A tryptophan set in a helix, next to a glutamate, is the landmark of this site on mL49, a large ribosomal subunit protein from Ceratobasidiaceae. The binder is a nanobody, numbered sequentially along its chain rather than by an antibody scheme. All structures and binding effects here are computed, not measured.

Target: MFSTLVRRLVSASAPVAPLASGSKITTVKYPYFVARQPTSGRLPVYNEFRAGTKATTIIRNVDGNAGALREDLLASLFQTVKRKPKVVVRHGKHIEIQGTWRNPIAEWLLSRGF

Starting nanobody: ELQLVESGGGLVQAGGSLTVSCAASGFTLQYSDMGWSRQAPGKERELVAGIYFLGGTKYADTVKGRFTISRDNAKNTLYLQMNSLKPEDTAMYYCARGIYLASRKRYEIVYWGQGTQVTVSG

Predicted starting complex, target first:
């Protein structure tokens, strides 16, 4: 079931009173999608460790605009981090993040409905 | 179901202090971007404070240094401590959950509570 996105809040008039009570959730449409693995039901987020290199976190097989997901990570999850990790899109569909961020990234994706 | 319930508003003298709170249910507040917005009569709603997934905070210039946003994750509750209150702070205060969308370069507010009135007498 899909709801209309409410867009007018930041600089526009407040919503009318009928929306106040009981808080209405609006389905947010993303220009990307992160599918769960069919067999495990888990989000495709992994910490990777390689000899001689620093650990990274990868989000695999992002559908749609992986660049937009990168920008959302930087501007939301990492918004207030003083030293933001390097975030790179690989092969147009994988996102590699410097450091060990598996749990925060998975929780962040869950909070966005993935 | 998902619910945001604000409380703690009231009448306070200019220069005074007040704390408003927002009880959340149906989702985990700790893992959400949350904020306080306010709307005075005849004015547009404005975001005054935000607390973000990793704990960072941001404030509107009009309240910076006077207001403090915080959360109690065990109680799933968001707070706004308001100090040095001015008559201009008189407004309905709303707890809000937002989701950032890079494609729009802003937070989309996905729902609001009913609000709690704060009135600052001069």
């Amino acid at each position: 079931m899909f709801s209309t996105l409410v867009r007018r809040l930041v600089s526009a008039s407040a919503p009318v009173a009928p929306l106040a009570s009981g808080s209405k959730i609006t389905t947010v449409k993303y220009p990307y999608f992160v599918a769960r693995q069919p067999t495990s039901g888990r989000l495709p987020v992994y910490n990777e460790f390689r000899a001689g290199t620093k650990a990274t976190t990868i989000i695999r097989n992002v559908d749609g605009n992986a660049g937009a997901l990168r920008e959302d990570l930087l501007a939301s999850l990492f918004q207030t981090v003083k030293r933001k990790p390097k975030v790179v899109v690989r092969h147009g569909k994988h996102i590699e993040i410097q450091g060990t961020w598996r749990n925060p990234i998975a929780e962040w994706l869950l909070s966005r409905g993935f | 179901e998902l619910q945001l319930v604000e409380s703690g508003g009231g009448l306070v003298q200019a220069g005074g202090s007040l704390t408003v709170s927002c009880a959340a249910s149906g989702f985990t507040l700790q893992y959400s971007d949350m904020g306080w917005s306010r709307q005075a009569p005849g004015k547009e709603r404005e975001l005054v404070a935000g607390i973000y997934f990793l704990g960072g905070t941001k404030y509107a210039d009009t309240v910076k240094g006077r207001f403090t946003i915080s959360r109690d994750n065990a109680k799933n509750t968001l707070y706004l401590q308001m100090n040095s209150l001015k008559p201009e702070d008189t407004a309905m205060y709303y707890c809000a959950r937002g989701i950032y969308l890079a494609s729009r370069k802003r937070y989309e507010i996905v729902y609001w509570g009913q609000g709690t009135q704060v009135t600052v007498s001069g």

Each step mutates the baseline, the best nanobody so far.

Binder Tyr52, in CDR2, rests against target Gln79, while binder Arg106 has no steady partner. Would changing tyrosine 52 to leucine and arginine 106 to tyrosine give a stronger or weaker binder? Weaker, the prediction says. No reliable pose emerges to show which mutation is responsible.

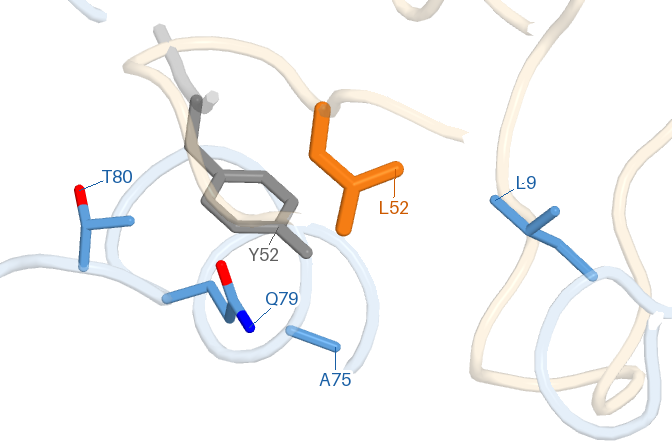
Tyrosine 52 to leucine, with the old side chain gray, the new one orange, and target residues including Gln79 and Thr80 blue. Dashes in these pictures mark polar contacts in a single prediction; a bond that most other predictions lack is treated as absent in the text.

In CDR3, Leu101 lies against target Val28 and Tyr30, and Ala102 meets target Glu71 and Asp72, its backbone hydrogen-bonding to the latter. Does changing leucine 101 and alanine 102 to asparagine strengthen, weaken or preserve binding? It weakens predicted binding. The pose is uncertain, but a polar amide may suit leucine's hydrophobic patch poorly.

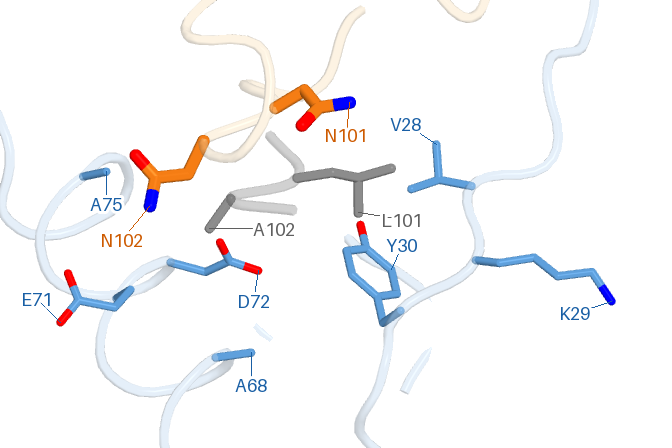
Leucine 101 and alanine 102 to asparagine, near target Val28, Tyr30, Glu71 and Asp72.

In CDR1, Tyr31 touches target Glu107 and bonds through its backbone to target Ser111. How does tyrosine 31 to isoleucine alter recognition? Predicted recognition is about unchanged, and the baseline stays. The pose shifts and isoleucine only grazes Ser111, suggesting that the ring is dispensable.

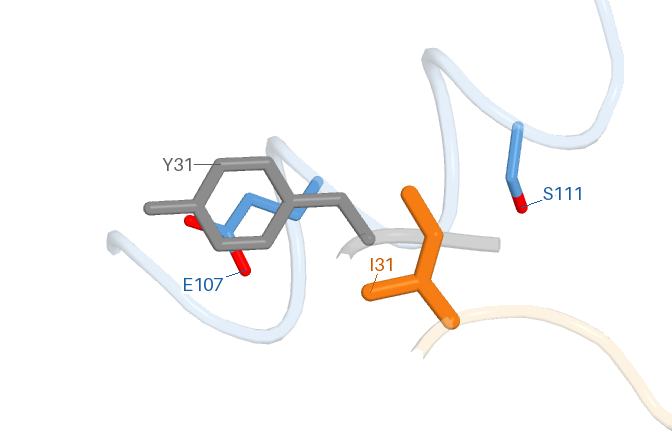
Tyrosine 31 to isoleucine, near target Glu107 and Ser111.

Would changing tyrosine 52 to phenylalanine, where the ring meets target Gln79, make binding stronger or weaker? Stronger, as modelled, and this becomes the baseline. In a shifted pose, Phe52 touches target Gln79 and Thr80, though binder Trp112 loses its bond to target Ser23. The ring may settle better without its hydroxyl.

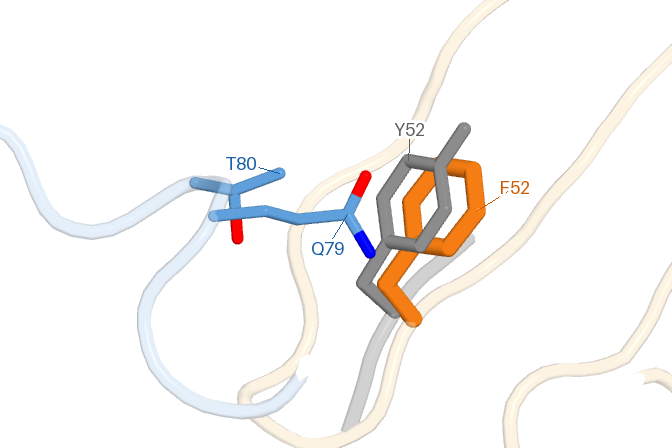
Tyrosine 52 to phenylalanine, near target Gln79 and Thr80.

CDR1's Asp33 hydrogen-bonds to target Ser76. What is your estimate for aspartate 33 to serine? Predicted binding weakens greatly, with no dependable pose. Serine may lack the reach or charge this position needs.

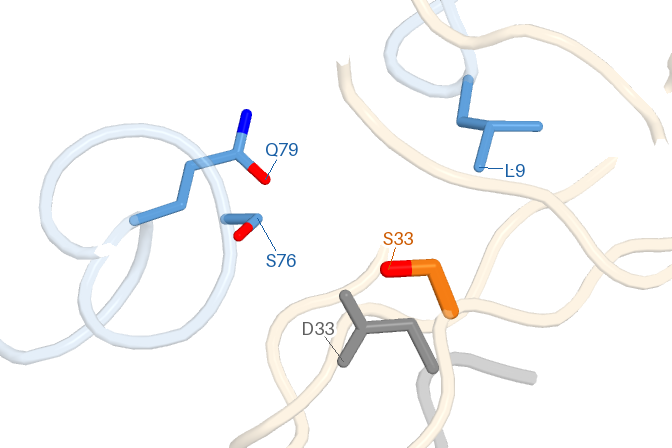
Aspartate 33 to serine, near target Leu9, Ser76 and Gln79.

Binder Phe52 sits against target Gln79 and Thr80, and nearby binder Lys58 brushes Gln79. How do phenylalanine 52 to glutamine and lysine 58 to serine affect recognition? Computed recognition worsens sharply, and the pose is unresolved. Both variants lacking a ring at 52 suffer, hinting at an aromatic preference, though each carries another mutation.

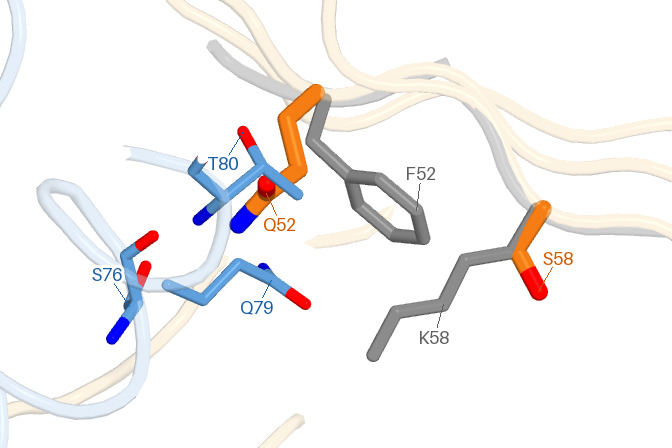
Phenylalanine 52 to glutamine and lysine 58 to serine, overlaid on the earlier pose near target Gln79 and Thr80.

Binder Gln30 has no steady contact, while its neighbour Tyr31 meets target Glu107 and Ser111. Would glutamine 30 to arginine with tyrosine 31 to isoleucine give a stronger or weaker binder? Stronger, by prediction, and both carry forward. Arg30 forms a salt bridge with Glu107, and Ile31 nestles against Glu107 and Ser111. Since isoleucine alone is neutral on an earlier baseline, the charge pair is the likelier cause.

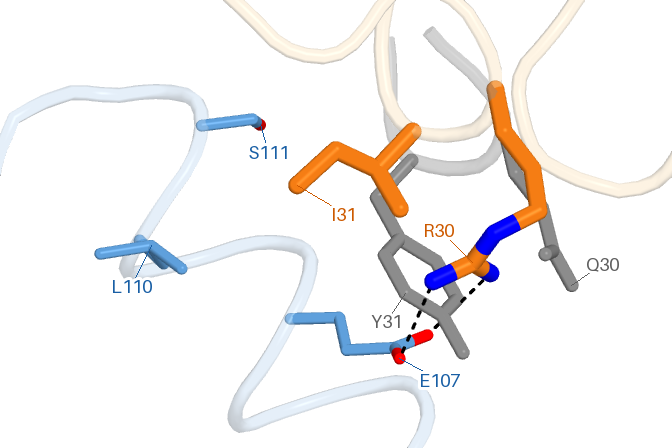
Glutamine 30 to arginine and tyrosine 31 to isoleucine, near target Glu107, Leu110 and Ser111.

Binder Asp33 now only skims target Ser76 and Gln79. Does aspartate 33 to serine strengthen, weaken or preserve binding here? It weakens it, by this estimate. Serine finds no lasting partner, and the binder shifts, gaining contact with target Phe2 and Leu5 but losing target Pro104. Aspartate may help set the pose despite its light touch.

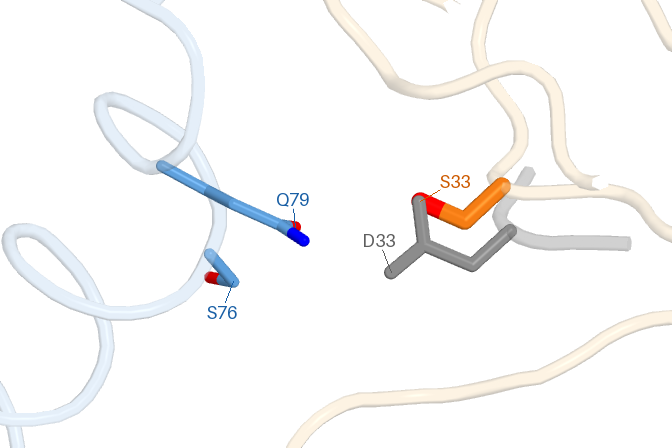
Aspartate 33 to serine, near target Ser76 and Gln79.

CDR2's Phe53 lies among target Leu77, Pro104, Glu107 and the landmark Trp108, while binder Ala102 meets target Glu71 and Asp72. How do phenylalanine 53 to tyrosine and alanine 102 to serine alter recognition? Modelled recognition improves, and both join the baseline. The pose adjusts, with new hydrogen bonds from Tyr53 to Glu107 and Ser102 to Asp72. Hydroxyls suit these carboxylates, and either or both may explain the gain.

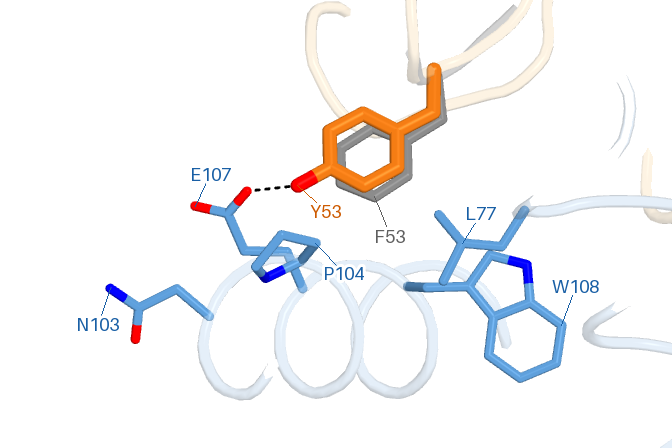
Phenylalanine 53 to tyrosine, among target Leu77, Pro104, Glu107 and Trp108.

Binder Ser32 grazes target Ser111, while binder Val110 touches target Val28 and pairs backbones with target Thr26. Would serine 32 to tyrosine with valine 110 to isoleucine make binding stronger or weaker? Weaker, as computed. Tyr32 leans on Ser111, but the pose moves and Ile110 loses the backbone bond. Added bulk at either position may displace CDR3.

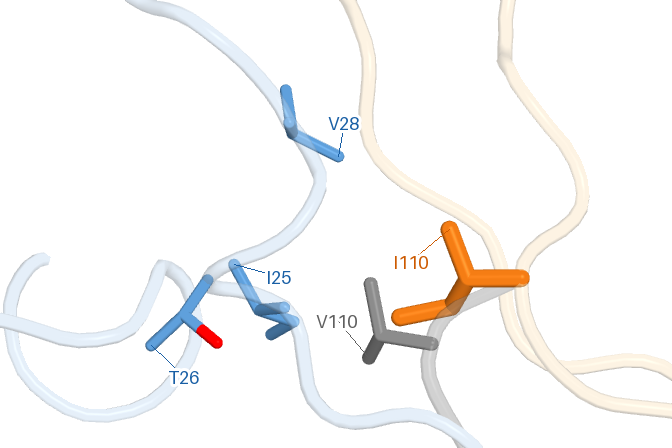
Valine 110 to isoleucine, near target Ile25, Thr26 and Val28.

Binder Ile31 contacts target Glu107, Leu110 and Ser111. Binder Tyr100 covers target Ala75 and Ser76, its backbone bonding to target Arg112. What do you expect from isoleucine 31 to glutamine with tyrosine 100 to lysine? Predicted binding falls steeply. No trustworthy pose remains, perhaps because flexible polar chains replace good packing surfaces.

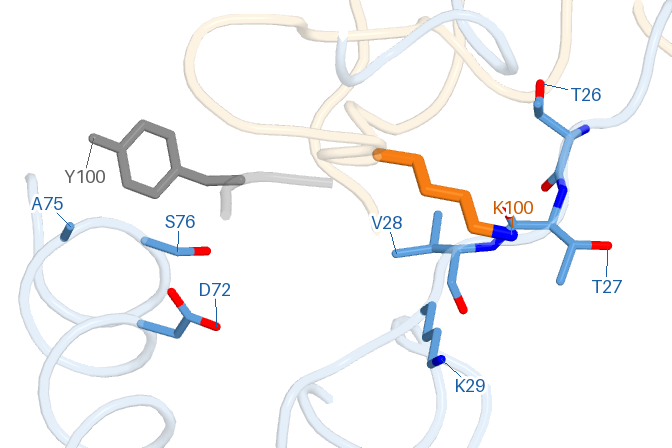
Tyrosine 100 to lysine, overlaid on the earlier pose near target Asp72, Ala75 and Ser76.

CDR2's Gly56 just reaches target Thr80. How does glycine 56 to asparagine change recognition? It becomes far worse in the prediction. Asparagine presses on Thr80, the pose shifts, and binder Leu54 leaves target Leu77. The loop may need glycine's smallness or flexibility.

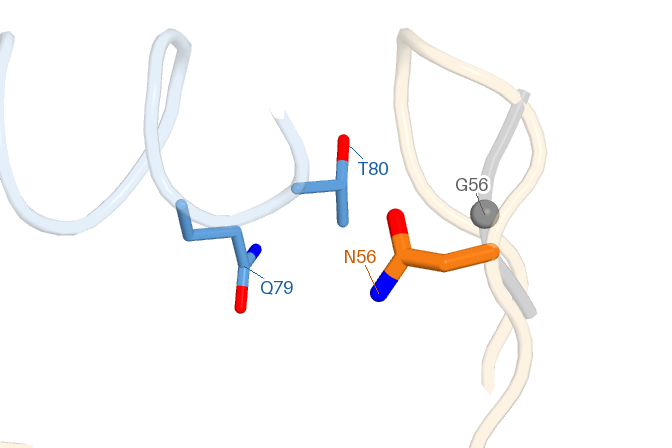
Glycine 56 to asparagine, near target Gln79 and Thr80.

At the end of CDR3, Tyr111 rests on target Ile25. Would tyrosine 111 to glutamine give a stronger or weaker binder? Stronger, as modelled, making a new baseline. Gln111 meets target Ser23, and the shifted pose brings binder Lys58 onto target Leu5. A slimmer polar chain may better suit the target loop around Ser23.

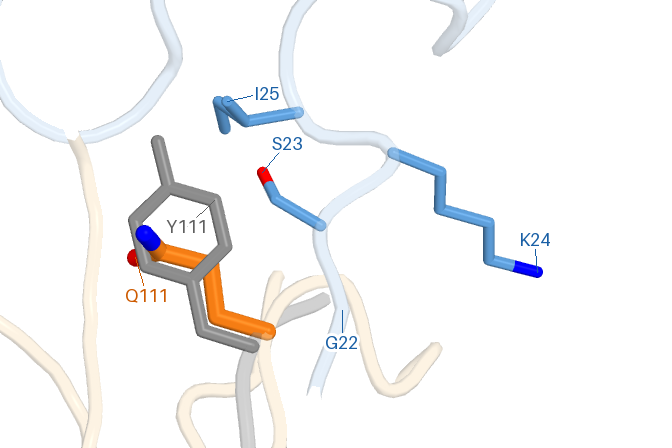
Tyrosine 111 to glutamine, near target Ser23 and Ile25.

Binder Leu101 still lies on target Val28 and Tyr30. Does leucine 101 to tyrosine strengthen, weaken or preserve binding? It weakens it greatly, by this estimate. Tyrosine keeps those partners, but binder Ile99 loses Tyr30 and binder Lys58 loses target Leu5. The larger ring may crowd the patch.

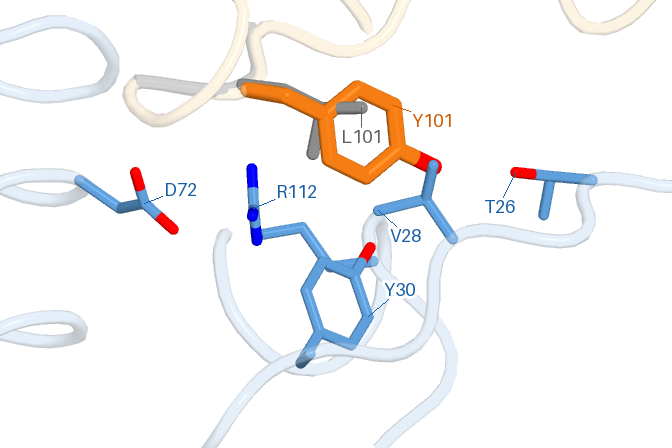
Leucine 101 to tyrosine, near target Val28 and Tyr30.

In CDR3, Arg97 hydrogen-bonds to the backbone of target Ser111, and Gln111 touches target Ser23. How do arginine 97 to leucine and glutamine 111 to proline alter recognition? Predicted recognition worsens severely. In a shifted pose, Leu97 merely brushes target Ile25 and Pro111 has no steady partner. Leucine cannot donate arginine's bond and proline restricts the backbone, so either could be responsible.

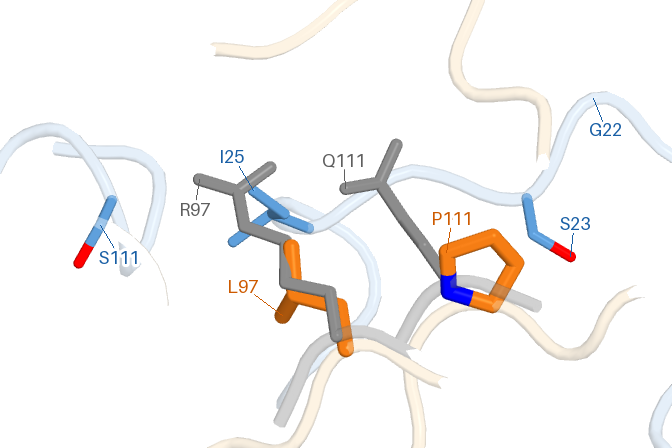
Arginine 97 to leucine and glutamine 111 to proline, near target Ser23, Ile25 and Ser111.

Binder Tyr59 skims target Phe2, while binder Ser102 touches target Glu71 and bonds to target Asp72. Would tyrosine 59 to valine with serine 102 to arginine make binding stronger or weaker? Far weaker, by prediction, with no convincing pose. Arginine may be too large despite its complementary charge, though valine could also contribute.

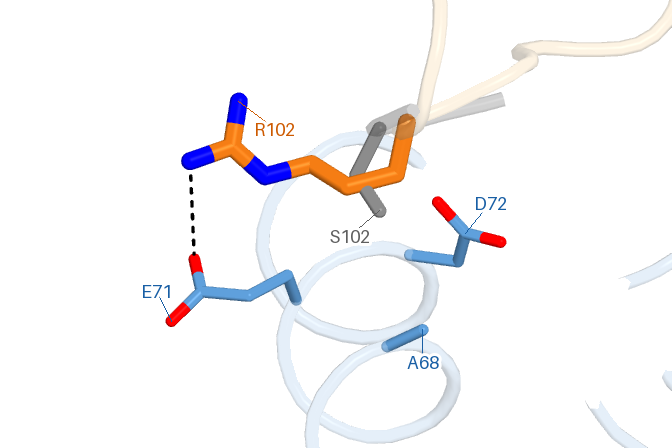
Serine 102 to arginine, near target Ala68, Glu71 and Asp72.

Binder Ile31 lies against target Glu107, Leu110 and Ser111, and binder Ser102 against target Glu71 and Asp72. What is your estimate for isoleucine 31 to serine with serine 102 to threonine? Computed binding is much weaker. Thr102 keeps serine's contacts, Ser31 makes only a backbone bond to Ser111, and binder Tyr100, Leu101 and Trp112 lose some packing. Lost hydrophobic surface at 31 or threonine's extra methyl could be the cause.

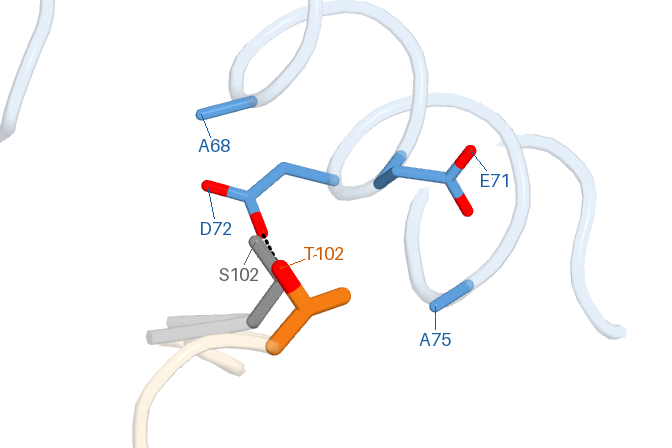
Serine 102 to threonine, near target Glu71 and Asp72.

The best design, predicted to bind far better than the start, carries Arg30, Ile31, Phe52, Tyr53, Ser102 and Gln111: ELQLVESGGGLVQAGGSLTVSCAASGFTLRISDMGWSRQAPGKERELVAGIFYLGGTKYADTVKGRFTISRDNAKNTLYLQMNSLKPEDTAMYYCARGIYLSSRKRYEIVQWGQGTQVTVSG

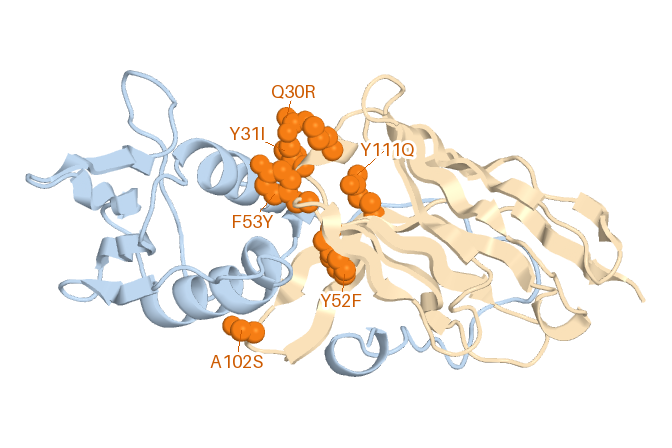
The final complex, with the target pale blue, the binder pale orange and the mutated side chains as orange spheres.

The predictions favor a binder that answers the target's acids: a positive charge at 30 and a hydroxyl-bearing ring at 53 for target Glu107, and a small hydrogen-bond donor at 102 for target Asp72. Around these, they favor aliphatic packing at binder positions 31 and 101, phenylalanine at 52 and glutamine at 111, with Asp33, Gly56, Arg97 and Tyr100 retained. Single mutations argue against serine at 33, asparagine at 56 and tyrosine at 101. Paired mutations warn, less specifically, against polar replacements at 31, losing the ring at 52 or 100, and anything larger than serine at 102.